Target, a helix-turn-helix transcriptional regulator from Phascolarctobacterium: MLLTINQTALALLMASKALTQGELLEQANISQAVIKRIQSGKPIKPVTVGKIASALNCTPAEIVA

Starting nanobody, numbered sequentially rather than by an antibody scheme: QVQLVESGGGLVQAGGSLRLSCAASGSIGDFYDFGWYRQAPGKQRELVATIESDGDTDYADSVKGRFTISRDNAKNTVYLQMNSLKPEDTAVYYCRHVQFYSRSSGSYWGQGTQVTVSS

The two are predicted to dock like this:
């Protein structure tokens, strides 16, 4: 099962925490390929959503479309 | 708490190979990744490779096909096999252990090991 990121919600959370894309990748321990996939509107693994949510100190529900 | 000790760095000629090791000890959780990062002088630290607890791997585009990350869970050790090394691979390589929790994450970094690739 794959999940689609709500890109607006992700961007707003990053803005509220003053995180750059590079900092998010590092904190979530994910590659640039994952961000490219999100930016293309393609779905990603639930565990990857969990890693992003943990990096943002939020729940997966807050960033899933 | 988690302690990380890297080894295997050194000086190597272009086209050569090195194998980095990182042994983790301490309070190691069940949901965690290992990663290798590198930082060249004057540059931002960048992801090289990751390996999840289930063995799933990912790589930076610049190292795909040349570097291989692997883990030995019995030894709590992660490895980076670096083949076909180039001068642009010169950097301090850092091992990272990342634990993920609901609504937060924690991470630990090694002190780093220098890799120098001469032409």
């Amino acid at each position: 099962m794959l999940l689609t990121i709500n890109q607006t919600a992700l961007a707003l959370l990053m803005a509220s925490k003053a995180l750059t894309q590079g900092e998010l990748l590092e904190q979530a321990n994910i590659s640039q390929a994952v961000i490219k996939r999100i930016q293309s509107g393609k779905p990603i693994k639930p565990v990857t959503v969990g890693k992003i949510a943990s990096a943002l100190n939020c729940t997966p529900a807050e960033i899933v479309a | 708490q988690v302690q990380l000790v890297e080894s295997g760095g050194g000086l190597v000629q272009a086209g050569g190979s090195l194998r980095l090791s990182c042994a983790a000890s301490g309070s190691i959780g069940d949901f965690y990744d290992f990663g290798w990062y590198r930082q060249a002088p004057g540059k931002q630290r960048e992801l090289v490779a990751t390996i999840e607890s289930d063995g799933d791997t990912d790589y930076a585009d610049s190292v795909k096909g040349r570097f291989t990350i692997s883990r030995d869970n019995a030894k709590n050790t992660v490895y980076l096999q670096m083949n076909s090394l180039k001068p642009e691979d010169t950097a301090v390589y850092y091992c990272r252990h990342v634990q993920f929790y609901s609504r937060s994450s924690g991470s630990y970094w090694g002190q780093g090991t220098q890799v120098t690739v001469s032409s």

All structures and outcomes here are computed predictions, not experimental measurements.

## Step 1: Asp33

Does p.Asp33Pro in CDR1 improve the fit to the target?

Prediction: No, binding worsens. Asp33 hydrogen-bonds to target Asn29 and forms a salt bridge with target Lys51. Proline's side chain can do neither, and the variant has no reliable pose.

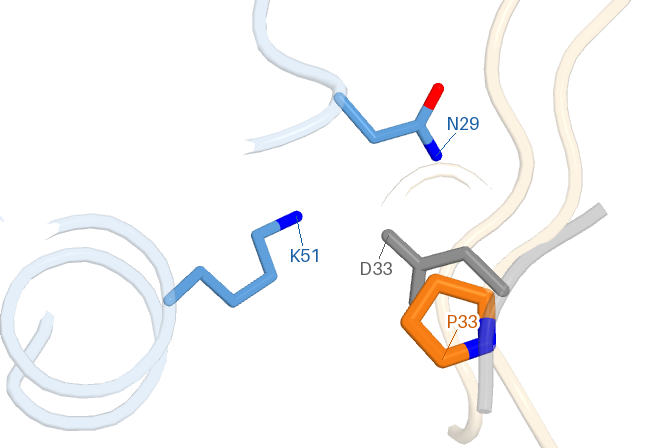
p.Asp33Pro overlaid on the earlier pose near Asn29 and Lys51, with the old side chain gray, the new orange and target residues blue. Each close-up shows one of several predicted models, with close polar atoms joined by dashes; the discussion ignores those that don't recur across predictions.

## Step 2: Phe100

Briefly: p.Phe100Tyr in CDR3 and binding?

Prediction: Impairs it. Phe100 rests against target Ala28 and Lys51. Tyrosine adds only a hydroxyl, yet the binder's placement becomes uncertain, and the contacts do not show why.

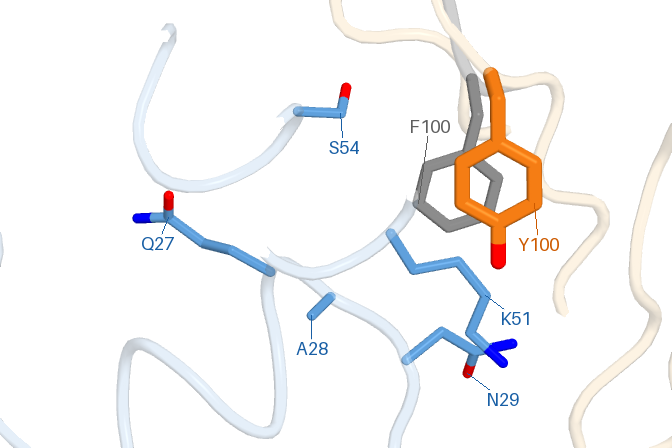
p.Phe100Tyr near target Ala28 and Lys51.

## Step 3: Ser102

Which binds more tightly, the running best or its CDR3 variant p.Ser102Tyr?

Prediction: The variant, by far. Serine makes no lasting contact, whereas the tyrosine ring reaches target Thr59. Binder Phe31 and Asp33 also settle against target Lys51, and binder Phe100 against target Ser54, suggesting that the whole interface sits more snugly. This becomes the running best.

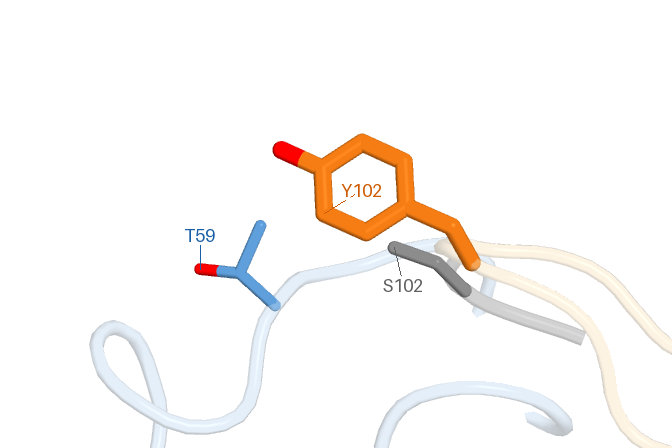
p.Ser102Tyr beside target Thr59.

## Step 4: Asp33 and Arg103

Would p.Asp33Asn + p.Arg103Ile give a firmer hold?

Prediction: No, a much weaker one, with no dependable pose. Asparagine lacks the charge that pairs with target Lys51. In CDR3, branched isoleucine replaces a long arginine lying along target Asn57, Cys58 and Thr59. Either change could be responsible.

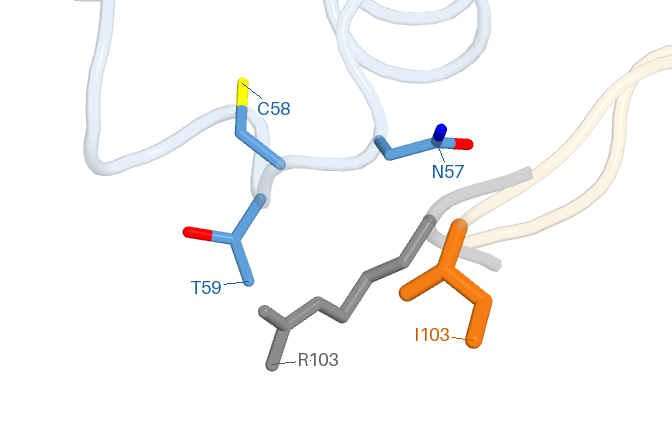
p.Arg103Ile near target Asn57, Cys58 and Thr59.

## Step 5: Phe100 and Tyr101

Verdict on p.Phe100Leu + p.Tyr101Arg?

Prediction: Strongly detrimental, leaving the pose unresolved. Leucine removes the ring that covers target Ala28, Lys51 and Ser54. Tyr101 binds target Ser54 through its backbone, which arginine could in principle also do, but the two effects cannot be separated.

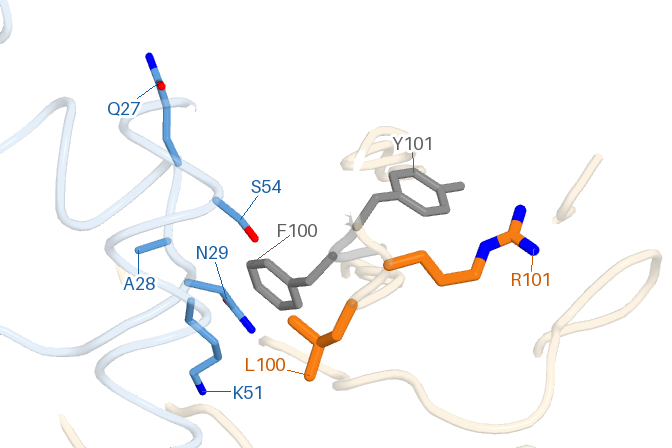
p.Phe100Leu + p.Tyr101Arg near target Ala28, Lys51 and Ser54.

## Step 6: Asp33 and Gly35

Does p.Asp33Tyr + p.Gly35Arg improve complementarity?

Prediction: No, binding worsens sharply, and no credible pose emerges. Asp33 bonds to target Asn29, which binder Gly35 only grazes. Two bulky CDR1 side chains probably crowd that spot, and the charge pair with target Lys51 goes too.

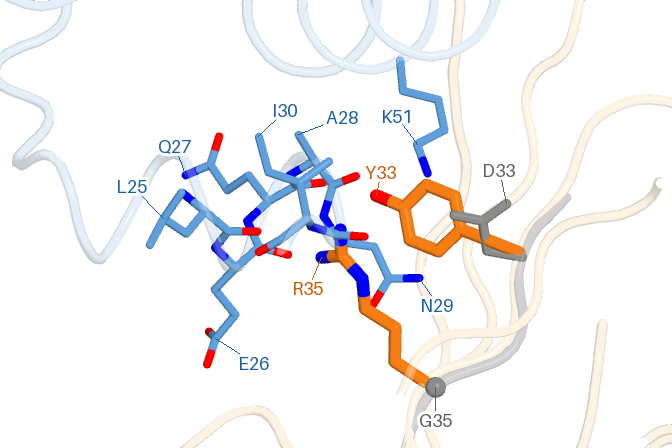
p.Asp33Tyr + p.Gly35Arg overlaid on the earlier pose around target Asn29 and Lys51.

## Step 7: Glu52

What does p.Glu52Asp in CDR2 do to binding?

Prediction: Impairs it. Glutamate bridges target Lys45 and Lys51, while aspartate, one carbon shorter, reaches only Lys45. Binder Asp33 also stops packing against target Lys51. Poorer engagement of that lysine seems to outweigh new packing between binder Asp58 and target Ser31.

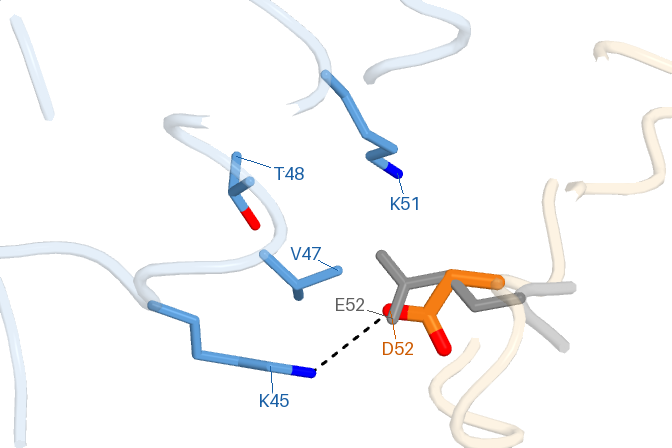
p.Glu52Asp near target Lys45 and Lys51.

## Step 8: Asp33 and Ser105

Compare p.Asp33Ser + p.Ser105Leu with the running best: which binds more tightly?

Prediction: The variant, by a wide margin. Ser33 gives up the salt bridge to target Lys51 but keeps the hydrogen bond to target Asn29, which the backbone of binder Phe34 now also binds. In CDR3, Leu105 extends the contact with target Ser54 to Ala55, a nonpolar helix surface suited to leucine. Binder Glu52 leaves target Lys45 and packs against Lys51. Both substitutions carry forward, though neither can be credited alone.

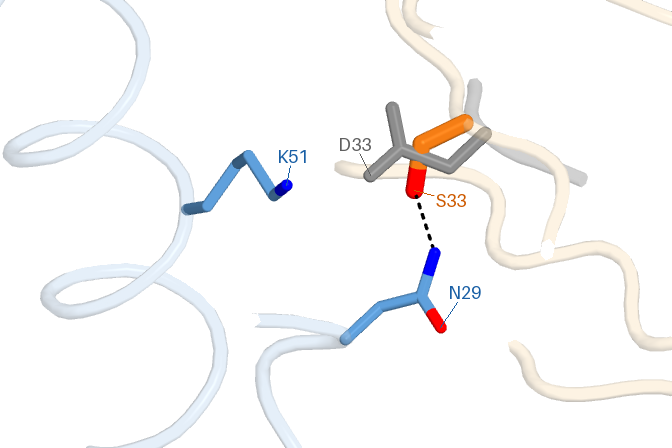
p.Asp33Ser near target Asn29 and Lys51.

## Step 9: Ser53 and Phe100

With p.Ser53Gln + p.Phe100Tyr, would the binder grip more firmly?

Prediction: Yes, more firmly. Position 53 in CDR2 makes no consistent contact before or after. Tyr100 keeps the ring against target Lys51 and Ser54 and adds a hydrogen bond to the backbone of target Ala28. Binder Arg96 gains contacts with target Gln27. Tyrosine was unfavorable in step 2, so its effect apparently depends on Gln53 or the intervening changes. Both substitutions join the running best.

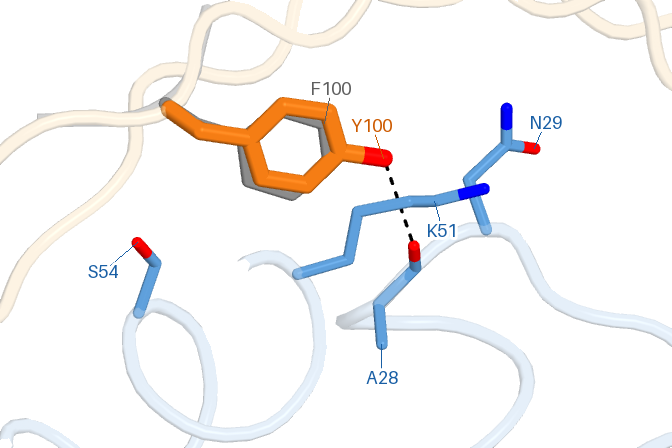
p.Phe100Tyr near target Ala28, Lys51 and Ser54.

## Step 10: Ser104

Verdict on p.Ser104Asn in CDR3?

Prediction: Roughly neutral. The backbone hydrogen bond to target Ser54 persists, and asparagine adds one to target Asn57. That new bond may merely replace bonds to water. The running best keeps serine.

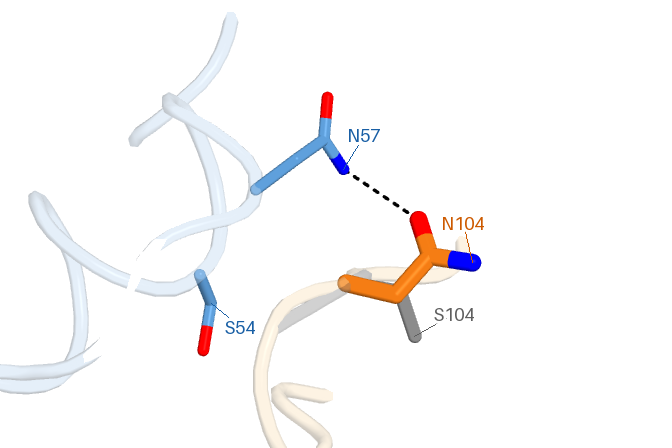
p.Ser104Asn near target Ser54 and Asn57.

## Step 11: Tyr100

Does p.Tyr100Gln make a better match with the target?

Prediction: No, binding worsens greatly, with no trustworthy pose. Glutamine can form hydrogen bonds but has no broad ring to lay against target Lys51 and Ser54. As with leucine in step 5, a non-aromatic residue here accompanies a large loss.

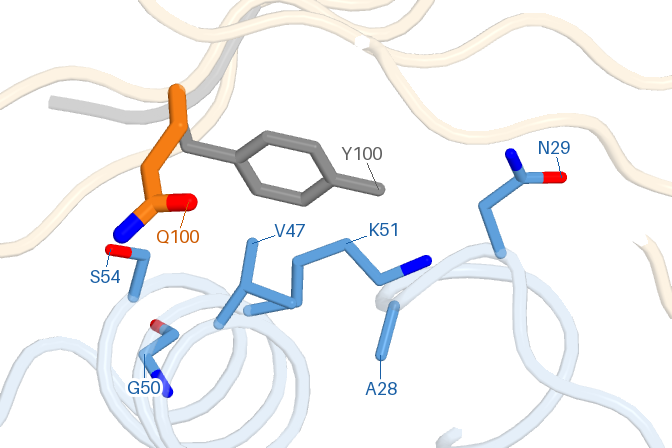
p.Tyr100Gln near target Ala28, Lys51 and Ser54.

## Step 12: Phe31

In short: p.Phe31Leu in CDR1 and binding?

Prediction: Impairs it. Phenylalanine spans Val47, Gly50 and Lys51 on a target helix, while leucine retains only Val47. Glycine leaves a flat patch that a ring probably covers better.

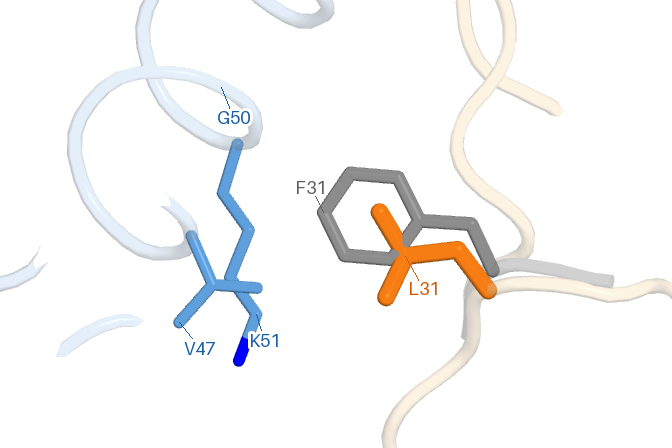
p.Phe31Leu near target Val47, Gly50 and Lys51.

## Step 13: Ser104

Which holds the target more tightly, p.Ser104Gly or the running best?

Prediction: The running best. Glycine still bonds to target Ser54 through its backbone, but neighboring Arg103 loses its bond to target Asn57 and its packing against Cys58. Binder Arg96 also packs less against target Gln27. Glycine's flexibility may loosen CDR3.

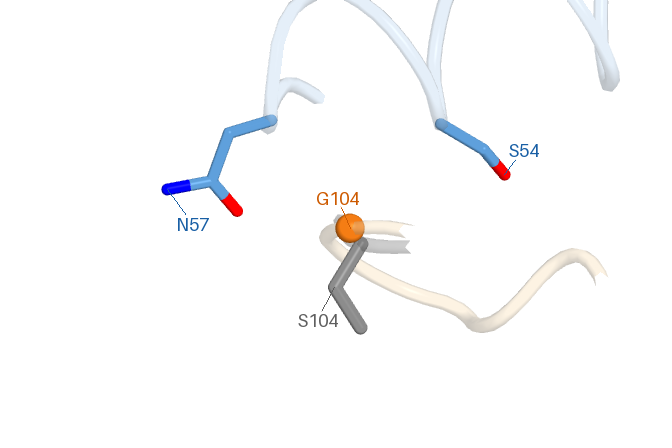
p.Ser104Gly near target Ser54 and Asn57.

## Step 14: Val98

Would p.Val98Leu in CDR3 strengthen the hold?

Prediction: No, it weakens it greatly, and the pose becomes uncertain. Valine sits against target Asn29, which binder Ser33, Phe34, Tyr37 and Thr50 also surround. There is probably no room for a longer side chain.

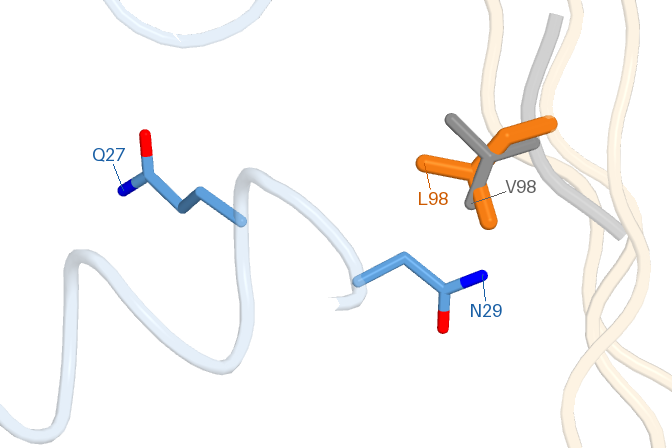
p.Val98Leu near target Gln27 and Asn29.

## Step 15: Glu52

Verdict on p.Glu52Asp in the current background?

Prediction: Beneficial, and it is carried forward. Aspartate keeps the salt bridge to target Lys51, although glutamate's packing there is lost. Unlike in step 7, Glu52 has no second bridge to forfeit, and Asp33 no longer shares the lysine. That may remove the penalty, but the contacts do not explain the gain.

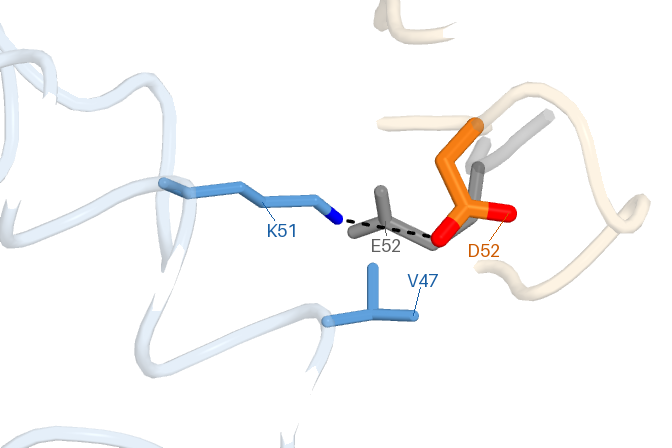
p.Glu52Asp near target Val47 and Lys51.

## Step 16: Phe31

With Asp52 in place, does p.Phe31Leu improve the fit?

Prediction: No, binding worsens. Leucine only brushes target Val47 and Lys51 and misses Gly50, whereas phenylalanine lies against all three. This reinforces the case for a ring.

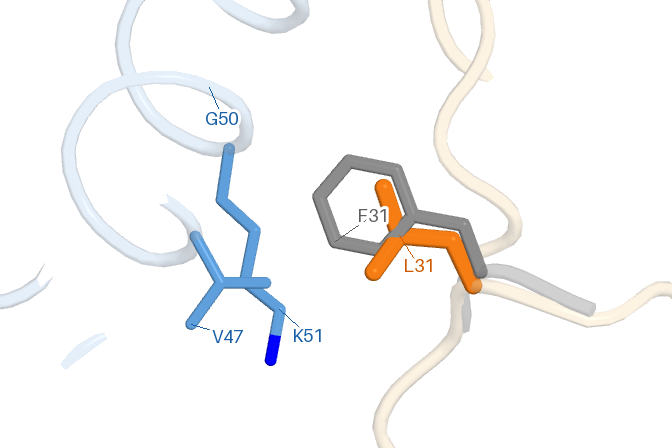
p.Phe31Leu beside target Val47, Gly50 and Lys51.

## Step 17: Ser33 and Ser104

How does p.Ser33Asp + p.Ser104Gly affect binding?

Prediction: Impairs it severely. Asp33 trades the hydrogen bond to target Asn29 for a salt bridge to target Lys51, while binder Asp52 loses its own, suggesting that the acids compete. Gly104 keeps its bond to target Ser54, but binder Arg103 again loses its bond to target Asn57. The drop exceeds that of step 13, so Asp33 may contribute, though the background differs.

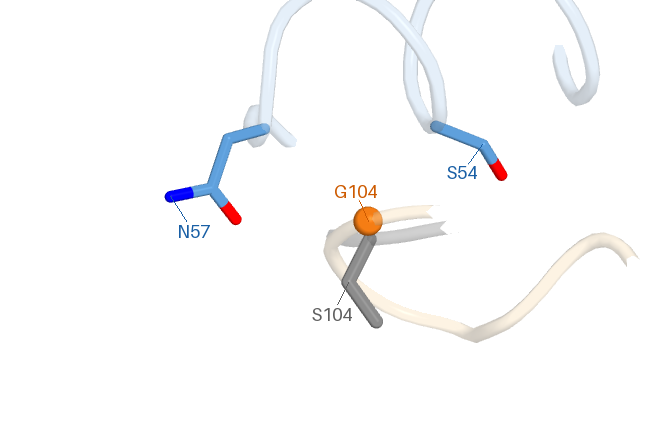
p.Ser104Gly beside target Ser54 and Asn57.

## Step 18: Ser33 and Asp58

Between p.Ser33Gly + p.Asp58Pro and the running best, which binds more tightly?

Prediction: The running best, by far; the variant finds no convincing pose. Ser33 hydrogen-bonds to target Asn29, and Asp58 in CDR2 to target Ser31. Both polar side chains disappear, and either replacement could also disturb the backbone.

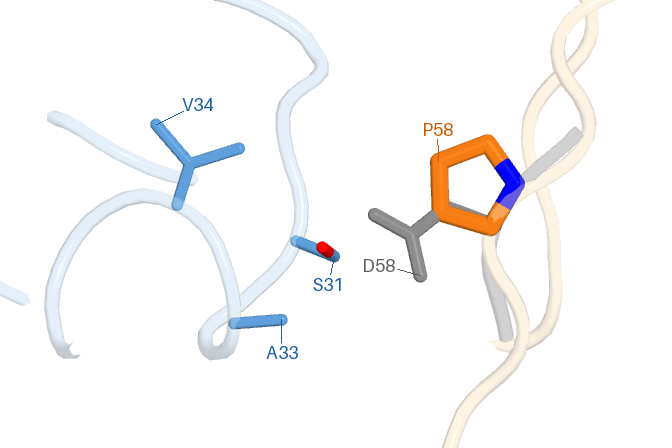
p.Asp58Pro near target Ser31, Ala33 and Val34.

## Step 19: Arg103

Would the binder hold on more firmly with p.Arg103Gly?

Prediction: No, far less firmly. Arginine lies along target Asn57, Cys58 and Thr59, but glycine only skims the area. Binder Tyr101 and Ser104 lose their backbone bonds to target Ser54, and binder Tyr102 leaves target Thr59. Arg103 appears to brace this whole stretch of CDR3.

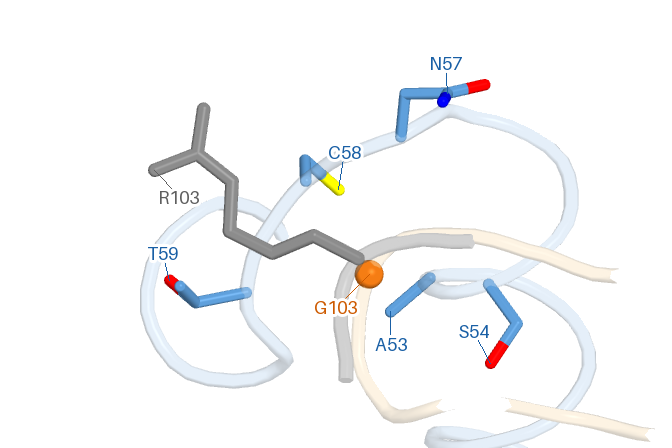
p.Arg103Gly near target Ser54, Asn57, Cys58 and Thr59.

## What the target wants

The best design overall comes from step 15: QVQLVESGGGLVQAGGSLRLSCAASGSIGDFYSFGWYRQAPGKQRELVATIDQDGDTDYADSVKGRFTISRDNAKNTVYLQMNSLKPEDTAVYYCRHVQYYYRSLGSYWGQGTQVTVSS

It carries p.Asp33Ser + p.Glu52Asp + p.Ser53Gln + p.Phe100Tyr + p.Ser102Tyr + p.Ser105Leu, has a confidently modelled interface, and is predicted to bind far better than the start.

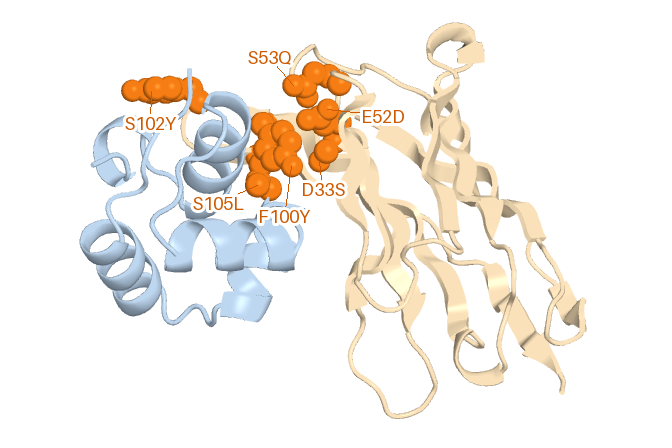
The final complex, target pale blue and binder pale orange, with side chains that differ from the start as orange spheres.

Around target Asn29, the predictions favor compact binder residues: a hydrogen-bonding serine at 33 and valine at 98. Against the target helix from Val47 to Ala55, they favor rings at binder positions 31 and 100, with leucine at 105. Along target Asn57 to Thr59, they favor the binder's Tyr102 and long Arg103, supported by a small polar residue at 104.

The best model gives each contacted lysine its own acid: binder Asp52 for target Lys51, and binder Asp56 for target Lys45. Binder Asp58 bonds to target Ser31, while framework Tyr37 and Arg45, never varied here, hold target Glu26.

The predictions disfavor extra bulk near target Asn29 and, in the binder, proline at 33, non-aromatic residues at 31 or 100, and glycine at 103 or 104. A second acid competing for target Lys51 also looks unhelpful. Preferences at binder positions 52 and 100 depend on context, so a rejected substitution can merit another try once the surrounding interface changes.